# Editing an antibody against a HicB-like antitoxin

The target is a HicB-like antitoxin domain-containing protein from Secundilactobacillus.

Target sequence: MQRVVYPAIFDPTAVINHIQVTVPDVPSVKVLGTNNADAVSKASDAIGKALAKTTEVPVPSAPFELTVEAGQSINFIVLDLDEYRESAN

Starting antibody Fv, with heavy and light chains each numbered sequentially: VH: EVQLQQSGAELARPGASVKLSCKASGYTSTRQLMQWVKQRPGQGLEWIGAIKPATGLTRYIQNFKGKATLTADKSSSTAYMQLSSLASEDSAVYYCARSDPRSFGMAMVYWGQGTSVTVSS VL: DIVMTQSPASLSMAIGEKVTIRCITSTDVQGILNWYQQKPGEPPKLLISEFNERQPGVPSRFSSSGYGTDFVFTIENMLSEDVADYYCLQHGSTPPTFGGGTKLEIK

The predicted pose of the binder on its target:
Amino acid sequence: MQRVVYPAIFDPTAVINHIQVTVPDVPSVKVLGTNNADAVSKASDAIGKALAKTTEVPVPSAPFELTVEAGQSINFIVLDLDEYRESAN
Amino acid sequence: EVQLQQSGAELARPGASVKLSCKASGYTSTRQLMQWVKQRPGQGLEWIGAIKPATGLTRYIQNFKGKATLTADKSSSTAYMQLSSLASEDSAVYYCARSDPRSFGMAMVYWGQGTSVTVSS
Amino acid sequence: DIVMTQSPASLSMAIGEKVTIRCITSTDVQGILNWYQQKPGEPPKLLISEFNERQPGVPSRFSSSGYGTDFVFTIENMLSEDVADYYCLQHGSTPPTFGGGTKLEIK
């Protein structure tokens, strides 16, 4: 099991009725959830798919390295990367 | 295997400065934080600060702002901590520590052996 | 300013007993809290990382639980080699902060 943890920025102000999630250490990841649980699930899936084909993964940022605007929050996304590598063709 | 080799013990007079080093070897990355921890004799652990060698970004706990200055030399994989205006309360063992590039967290997996600093009049 | 309250400060336990150590954070750190063991003359050793994940090679008698602000570290069936100082450390809020530590001794 290759467990990864990444900070994600949750922004409920960017898109009406949605929570926009960006992951600074995985810039290709940008998802919209309809609530916190959905946002976490979609972000986790997007991170897993983005990193499934890589042999080395980005080093996660510490909270103090991130710029967080008013209304935004940091949530830590944990996932088992091996699950995405097993389902990759 | 990651190894952190710290510089040798320091004996200093009050008011002086010392510069401690921590050389990383093995599988490492300049994007990983190097963290620093203080421990006075018979006392608990105290987080001092961290530096990201790739960017030079630093963070210090309030008590160490103005006391500690963190720098890094990417070409030699060495991080430094300068302690200024030394006083008796600065007598301690100082550790450097780093996360495992394969563990993908911020937890301090690898630790240096510690550098003892003694401030005596 | 993050306040970390680690309790108890010291604990004497007999071999085979259950050890419980608690850390309370003043702010929500989610799952980003770690547990370290330190024996005399040695640097600290990471036992449990973020989201209560036990490190490879750490015996299963060590565990932790908690999320947010209230965290518990447990040693089932204490052994003599478990005599050490124990520390929690949070990384979920800036700046990272150690708990005050717990000295564990054999009764």

None of these binders was made or assayed; all structures and effects on binding are computed predictions.

## 1. Light F51G

Computed binding went down sharply with light F51G. In the starting design, which served as the first baseline, this CDR-L2 ring rested against target V5, F76 and V78. Glycine has no side chain to cover that hydrophobic strand surface, which may explain the loss. The mutant could not be placed reliably, so its contacts were unknown.

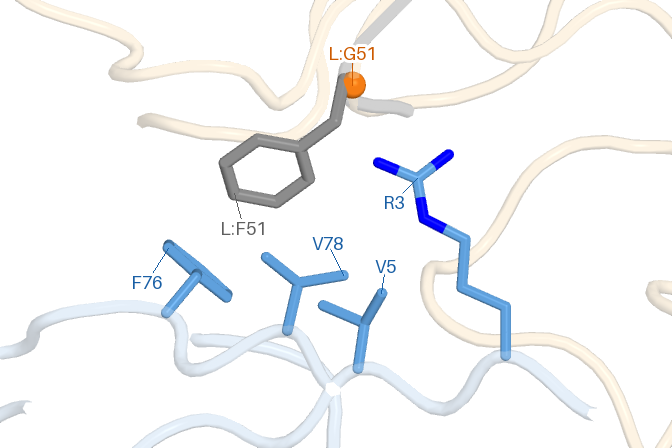
Light F51G laid onto the earlier pose beside target R3, V5, F76 and V78, with the old side chain gray, the new residue orange and target residues blue. In every panel, a dashed line is a polar contact in that particular model; the text goes by what most predictions agree on, which may be fewer bonds.

## 2. Heavy G105A

Heavy G105A was predicted to stabilize the complex. In CDR-H3, glycine had only grazed target P60, whereas alanine lightly touched P60, S61 and A62. Neighboring heavy M106 also gained contact with target F64. The methyl group may have filled a little space or restricted a flexible backbone. This mutant became the baseline.

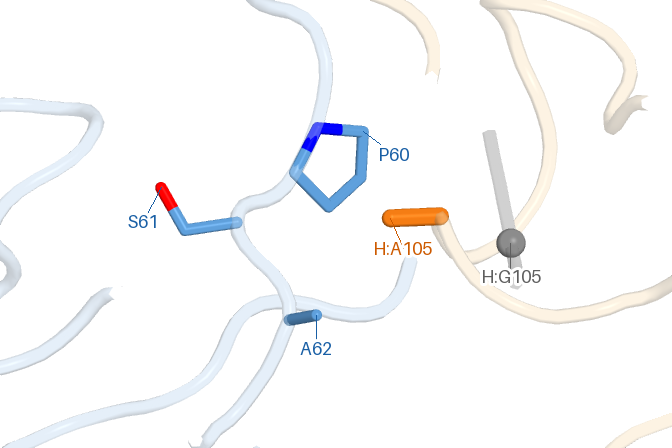
Heavy G105A near target P60, S61 and A62, with the old binder laid onto the new pose.

## 3. Heavy R31K, light I32P and light F51Y

Together, heavy R31K, light I32P and light F51Y were predicted to be strongly deleterious. Heavy K31 kept the arginine's contact with target V59, but the light chain lost much of its hold. Light P32 gave up the isoleucine's contact with target F76. Light Y51 only brushed F76, losing target V5, V78 and a backbone hydrogen bond to R3. Light Q30 also lost its hydrogen bonds to the backbone of target I74 and F76.

Proline may have distorted CDR-L1, or the tyrosine hydroxyl may have suited the hydrophobic patch poorly. The baseline stayed.

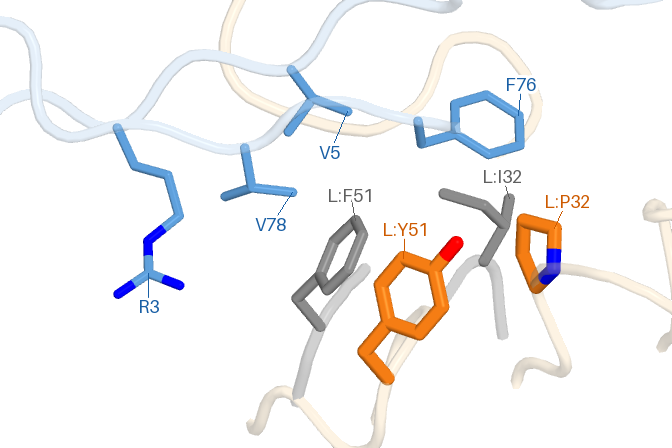
Light F51Y and I32P beside target R3, V5, F76 and V78.

## 4. Heavy F104V and light Q30Y

A large reduction in affinity was expected from heavy F104V with light Q30Y. Heavy F104 had reached target V5, P60 and F76; valine kept only V5. Light Y30 still lay against target F76 and bonded to the I74 backbone, but lacked glutamine's hydrogen bond to the F76 backbone. An amide can both donate and accept bonds along a strand edge, and tyrosine was probably a poor substitute. Neither edit was isolated, and neither was kept.

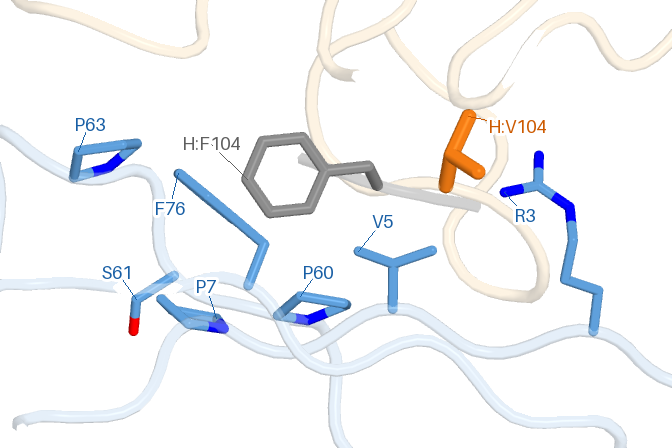
Heavy F104V among target R3, V5, P7, P60, S61, P63 and F76.

## 5. Heavy R31F and S103M

Heavy R31F and S103M were predicted to destabilize the complex. Heavy F31, in CDR-H1, met target V59 as arginine had, and heavy M103 remained as marginal to target P60 as serine. The added hydrophobic bulk found no new partner, but the contacts did not explain the decline. Both edits were dropped.

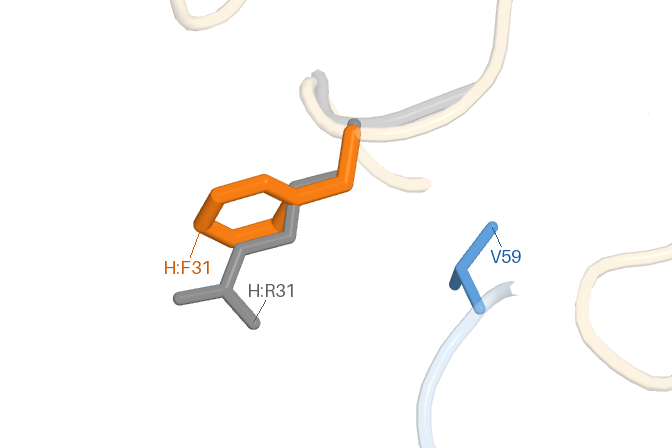
Heavy R31F next to target V59.

## 6. Heavy P101F and light Q30S

With heavy P101F and light Q30S, computed binding went down. Heavy F101 settled against target V57, where proline had only skimmed V59, and heavy F104 gained target P63. However, light S30 lost the hydrogen bonds to the backbone of target I74 and F76, and light F51 lost target V5. Serine was probably too short to reach the strand as glutamine did. The baseline was retained.

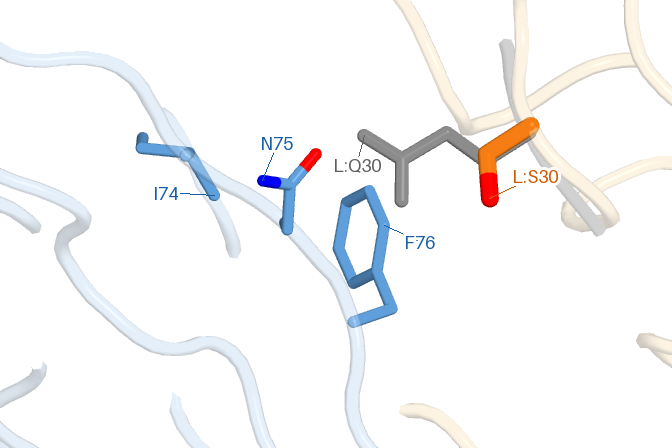
Light Q30S alongside target I74, N75 and F76.

## 7. Heavy L33F, heavy F104S and light E53D

The combination of heavy L33F, heavy F104S and light E53D was expected to enhance affinity. In CDR-H1, leucine had contacted only target F64, while the broader heavy F33 spanned A62, F64 and E65. Heavy S104 retained only target F76, but nearby heavy R102 gained target Q2, V4 and a backbone-to-backbone hydrogen bond with V5. Light D53 preserved the salt bridge to target R3. Light Q30 and F51 lost some contact with target F76, and heavy M106 lost A62.

Wider coverage of the target helix and a repositioned CDR-H3 may have outweighed those losses. A large ring at heavy 104 was evidently dispensable in this setting. All three edits entered the baseline.

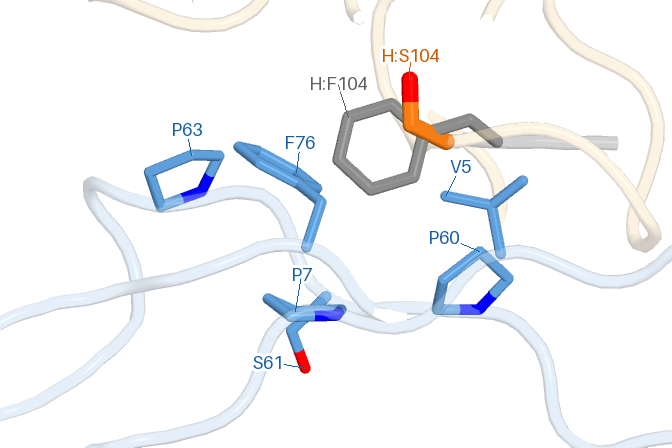
Heavy F104S with target V5, P7, P60, S61, P63 and F76.

## 8. Heavy A105F and M106L

Heavy A105F with M106L was predicted to be deleterious. Heavy 105 switched from target A62 to V5, and heavy 106 from target F64 to A62 and P63. Heavy R102 lost its contacts with target Q2, V4 and V5. Gains elsewhere, including a hydrogen bond from heavy R59 to the target F64 backbone, did not compensate. The large ring may have forced CDR-H3 into a less favorable arrangement, and the mutant was set aside.

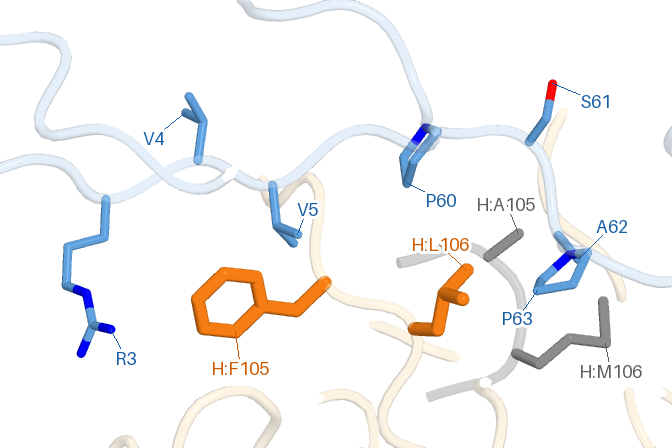
Heavy A105F and M106L near target R3 to V5 and P60 to P63, with the old binder laid onto the new pose.

## 9. Heavy K52N and S104N

Heavy K52N and S104N were predicted to destabilize the complex greatly. Neutral heavy N52, in CDR-H2, lost the lysine's salt bridge to target E65. Heavy N104 contacted target V4, V57 and P60 instead of F76. The antibody shifted, bringing heavy Q35, W47 and A50 onto target F64 while heavy Q32, F33 and L57 lost target V59, A62 and E65, respectively. The charge pair may have helped to anchor the pose. Neither edit was carried forward.

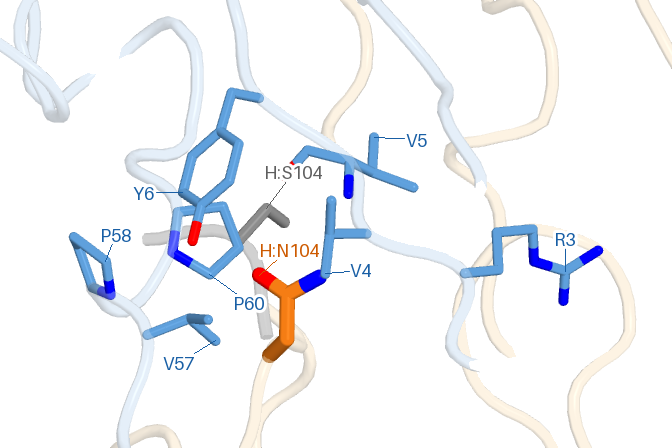
Heavy S104N near target R3 to Y6, V57, P58 and P60, with the old binder laid onto the new pose.

## 10. Heavy R31K and S103Y

Computed binding went up with heavy R31K and S103Y. Heavy K31 still lay against target V59, and heavy Y103, like serine, only brushed target V5 and P60. Heavy M106 regained target A62, while heavy R102 lost target V4 and its hydrogen bond to V5. These changes offered no clear explanation, though they suggested that R31K had not driven the loss in mutant 3. The pair joined the baseline.

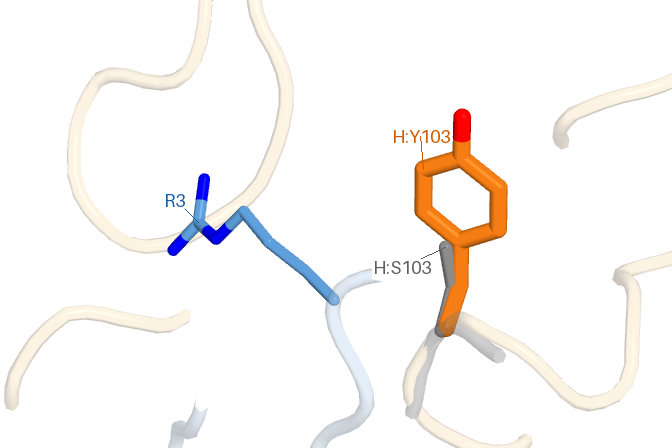
Heavy S103Y near target R3.

## 11. Heavy S29G and P101A

The effect of heavy S29G and P101A was predicted to be roughly neutral. Heavy 29 lost a faint contact with target V59. Heavy A101 sat against that valine, replacing proline's glancing contacts with target Y6 and V57 to P60. These small changes may have canceled out or mattered little. The baseline was unchanged.

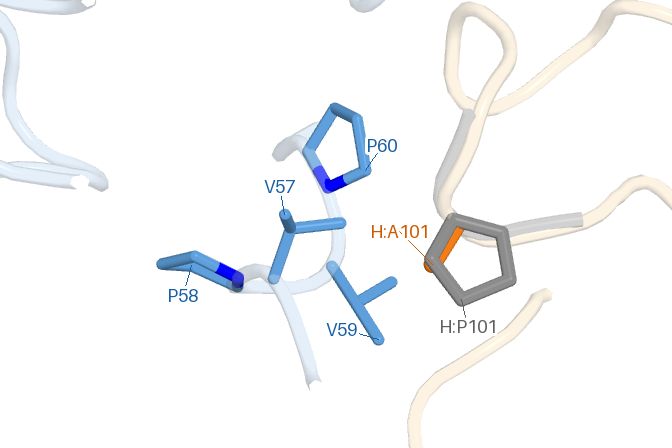
Heavy P101A beside target V57, P58, V59 and P60.

## 12. Heavy K31Y, heavy L57A and light I32L

Heavy K31Y, heavy L57A and light I32L were expected to reduce affinity substantially. Heavy Y31 lost target V59, and heavy A57 lost target F64 and E65, whereas light L32 kept F76. The pose moved, and heavy R102 and A105 left target Q2 and A62, respectively. Alanine was probably too short to cover the helix as leucine had, although the shift made individual causes hard to assign. The edits were discarded.

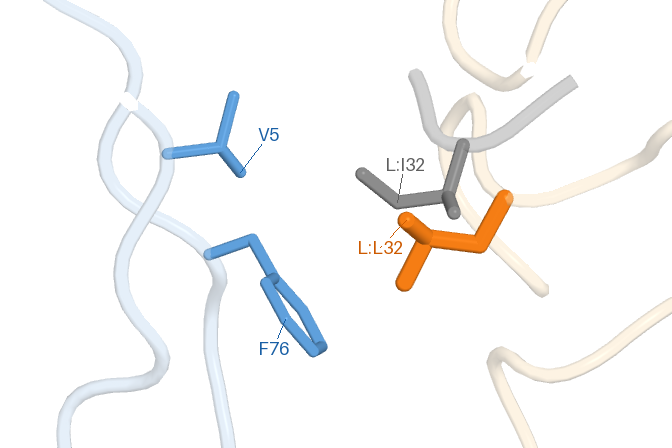
Light I32L next to target V5 and F76.

## 13. Heavy R102K, Y103M and S104D

Computed binding went down steeply when CDR-H3 received heavy R102K, Y103M and S104D. Heavy K102 only skimmed target Q2 to V4, where arginine had rested firmly on Q2. Heavy M103 and D104 stayed in light contact with the target. Placing a carboxylate near nonpolar target V5, P60 and F76 may have been costly, but the modest contact changes hardly explained so large a drop. The baseline stood.

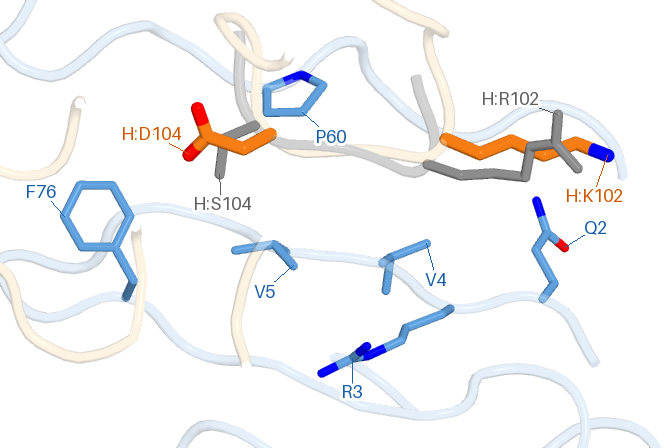
Heavy R102K and S104D near target Q2 to V5, P60 and F76.

## 14. Heavy L57Y, heavy S104N and light D53G

A deleterious effect was predicted for heavy L57Y, heavy S104N and light D53G. Heavy Y57 kept target F64 and E65 and added a hydrogen bond to the F64 backbone. Heavy N104 merely grazed target P60 in place of V5 and F76. Light G53 lost the salt bridge to target R3, and heavy Q32 lost target V59. The missing charge pair plausibly outweighed the new hydrogen bond. None of the edits was adopted.

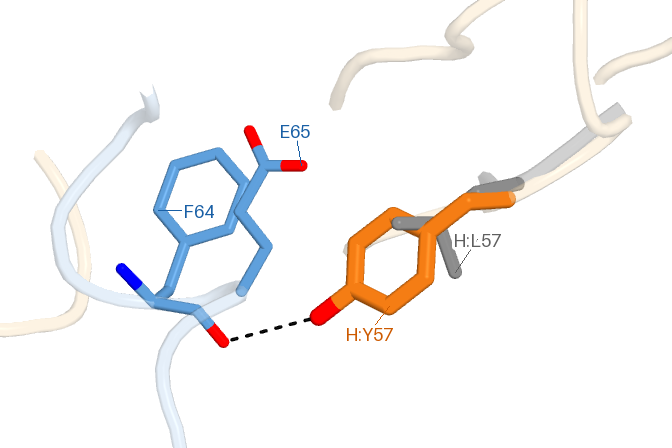
Heavy L57Y beside target F64 and E65.

## 15. Heavy Y103W, light D53Y and light T94A

Heavy Y103W, light D53Y and light T94A were predicted to destabilize the complex. Heavy W103 gained contact with target V4 and a backbone hydrogen bond with V5, and light A94, in CDR-L3, kept target F64. Light Y53 still touched target R3 but could not form a salt bridge. Heavy L57 lost target F64, and heavy R102 lost Q2. As in mutant 14, removing the acid may have contributed. The baseline remained in place.

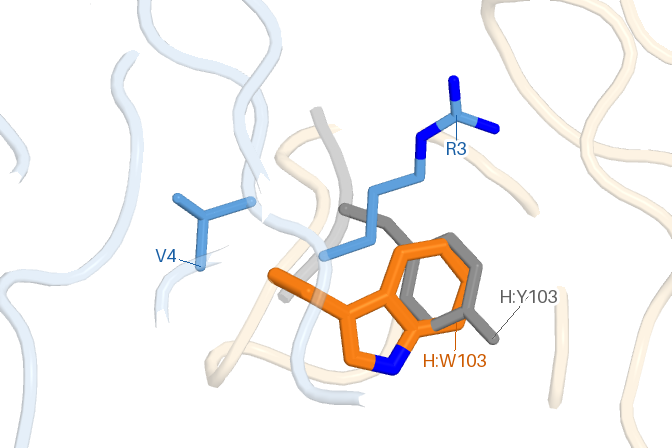
Heavy Y103W next to target R3 and V4.

## The best design and what the predictions favor

Mutant 10 was best overall, with a confidently modelled interface and computed binding far above the start. It carried heavy R31K, L33F, S103Y, F104S and G105A, plus light E53D.

Final sequence: VH: EVQLQQSGAELARPGASVKLSCKASGYTSTKQFMQWVKQRPGQGLEWIGAIKPATGLTRYIQNFKGKATLTADKSSSTAYMQLSSLASEDSAVYYCARSDPRYSAMAMVYWGQGTSVTVSS VL: DIVMTQSPASLSMAIGEKVTIRCITSTDVQGILNWYQQKPGEPPKLLISEFNDRQPGVPSRFSSSGYGTDFVFTIENMLSEDVADYYCLQHGSTPPTFGGGTKLEIK

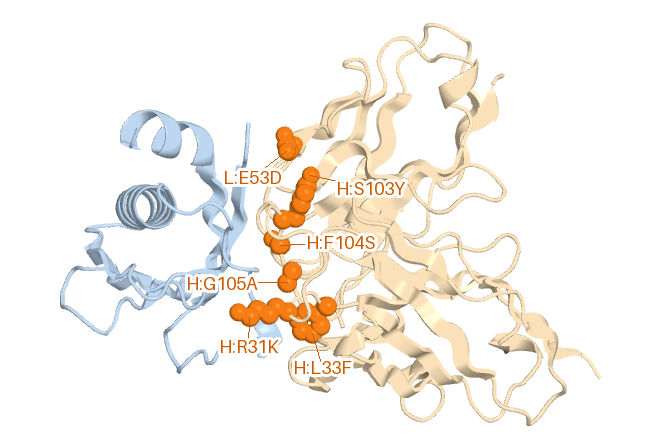
The final complex, with the target pale blue, the binder pale orange and side chains that differ from the start as orange spheres.

On the target's strands, the predictions favored hydrophobic cover of V5, F76 and V78, supplied by light F51 and I32. They also favored glutamine at light 30, bonding to the backbone of target I74 and F76, and an acid at light 53 facing target R3.

Around the target helix, they favored nonpolar contact with A62 and F64, from heavy F33, L57, M106 and a small A105, with heavy K52 pairing with target E65. Heavy R59 and light T94 also bordered F64. At the edges, heavy K31 and Q32 met target V59, and heavy R102 met target Q2.

The clearest thing to avoid was stripping the ring from light 51. Mutants that broke either salt bridge, replaced light Q30, shortened heavy L57, or put an aromatic at heavy 31 or 105 were also disfavored, though each carried other edits. Across the series, new contacts often came with lower predicted affinity when established ones were lost.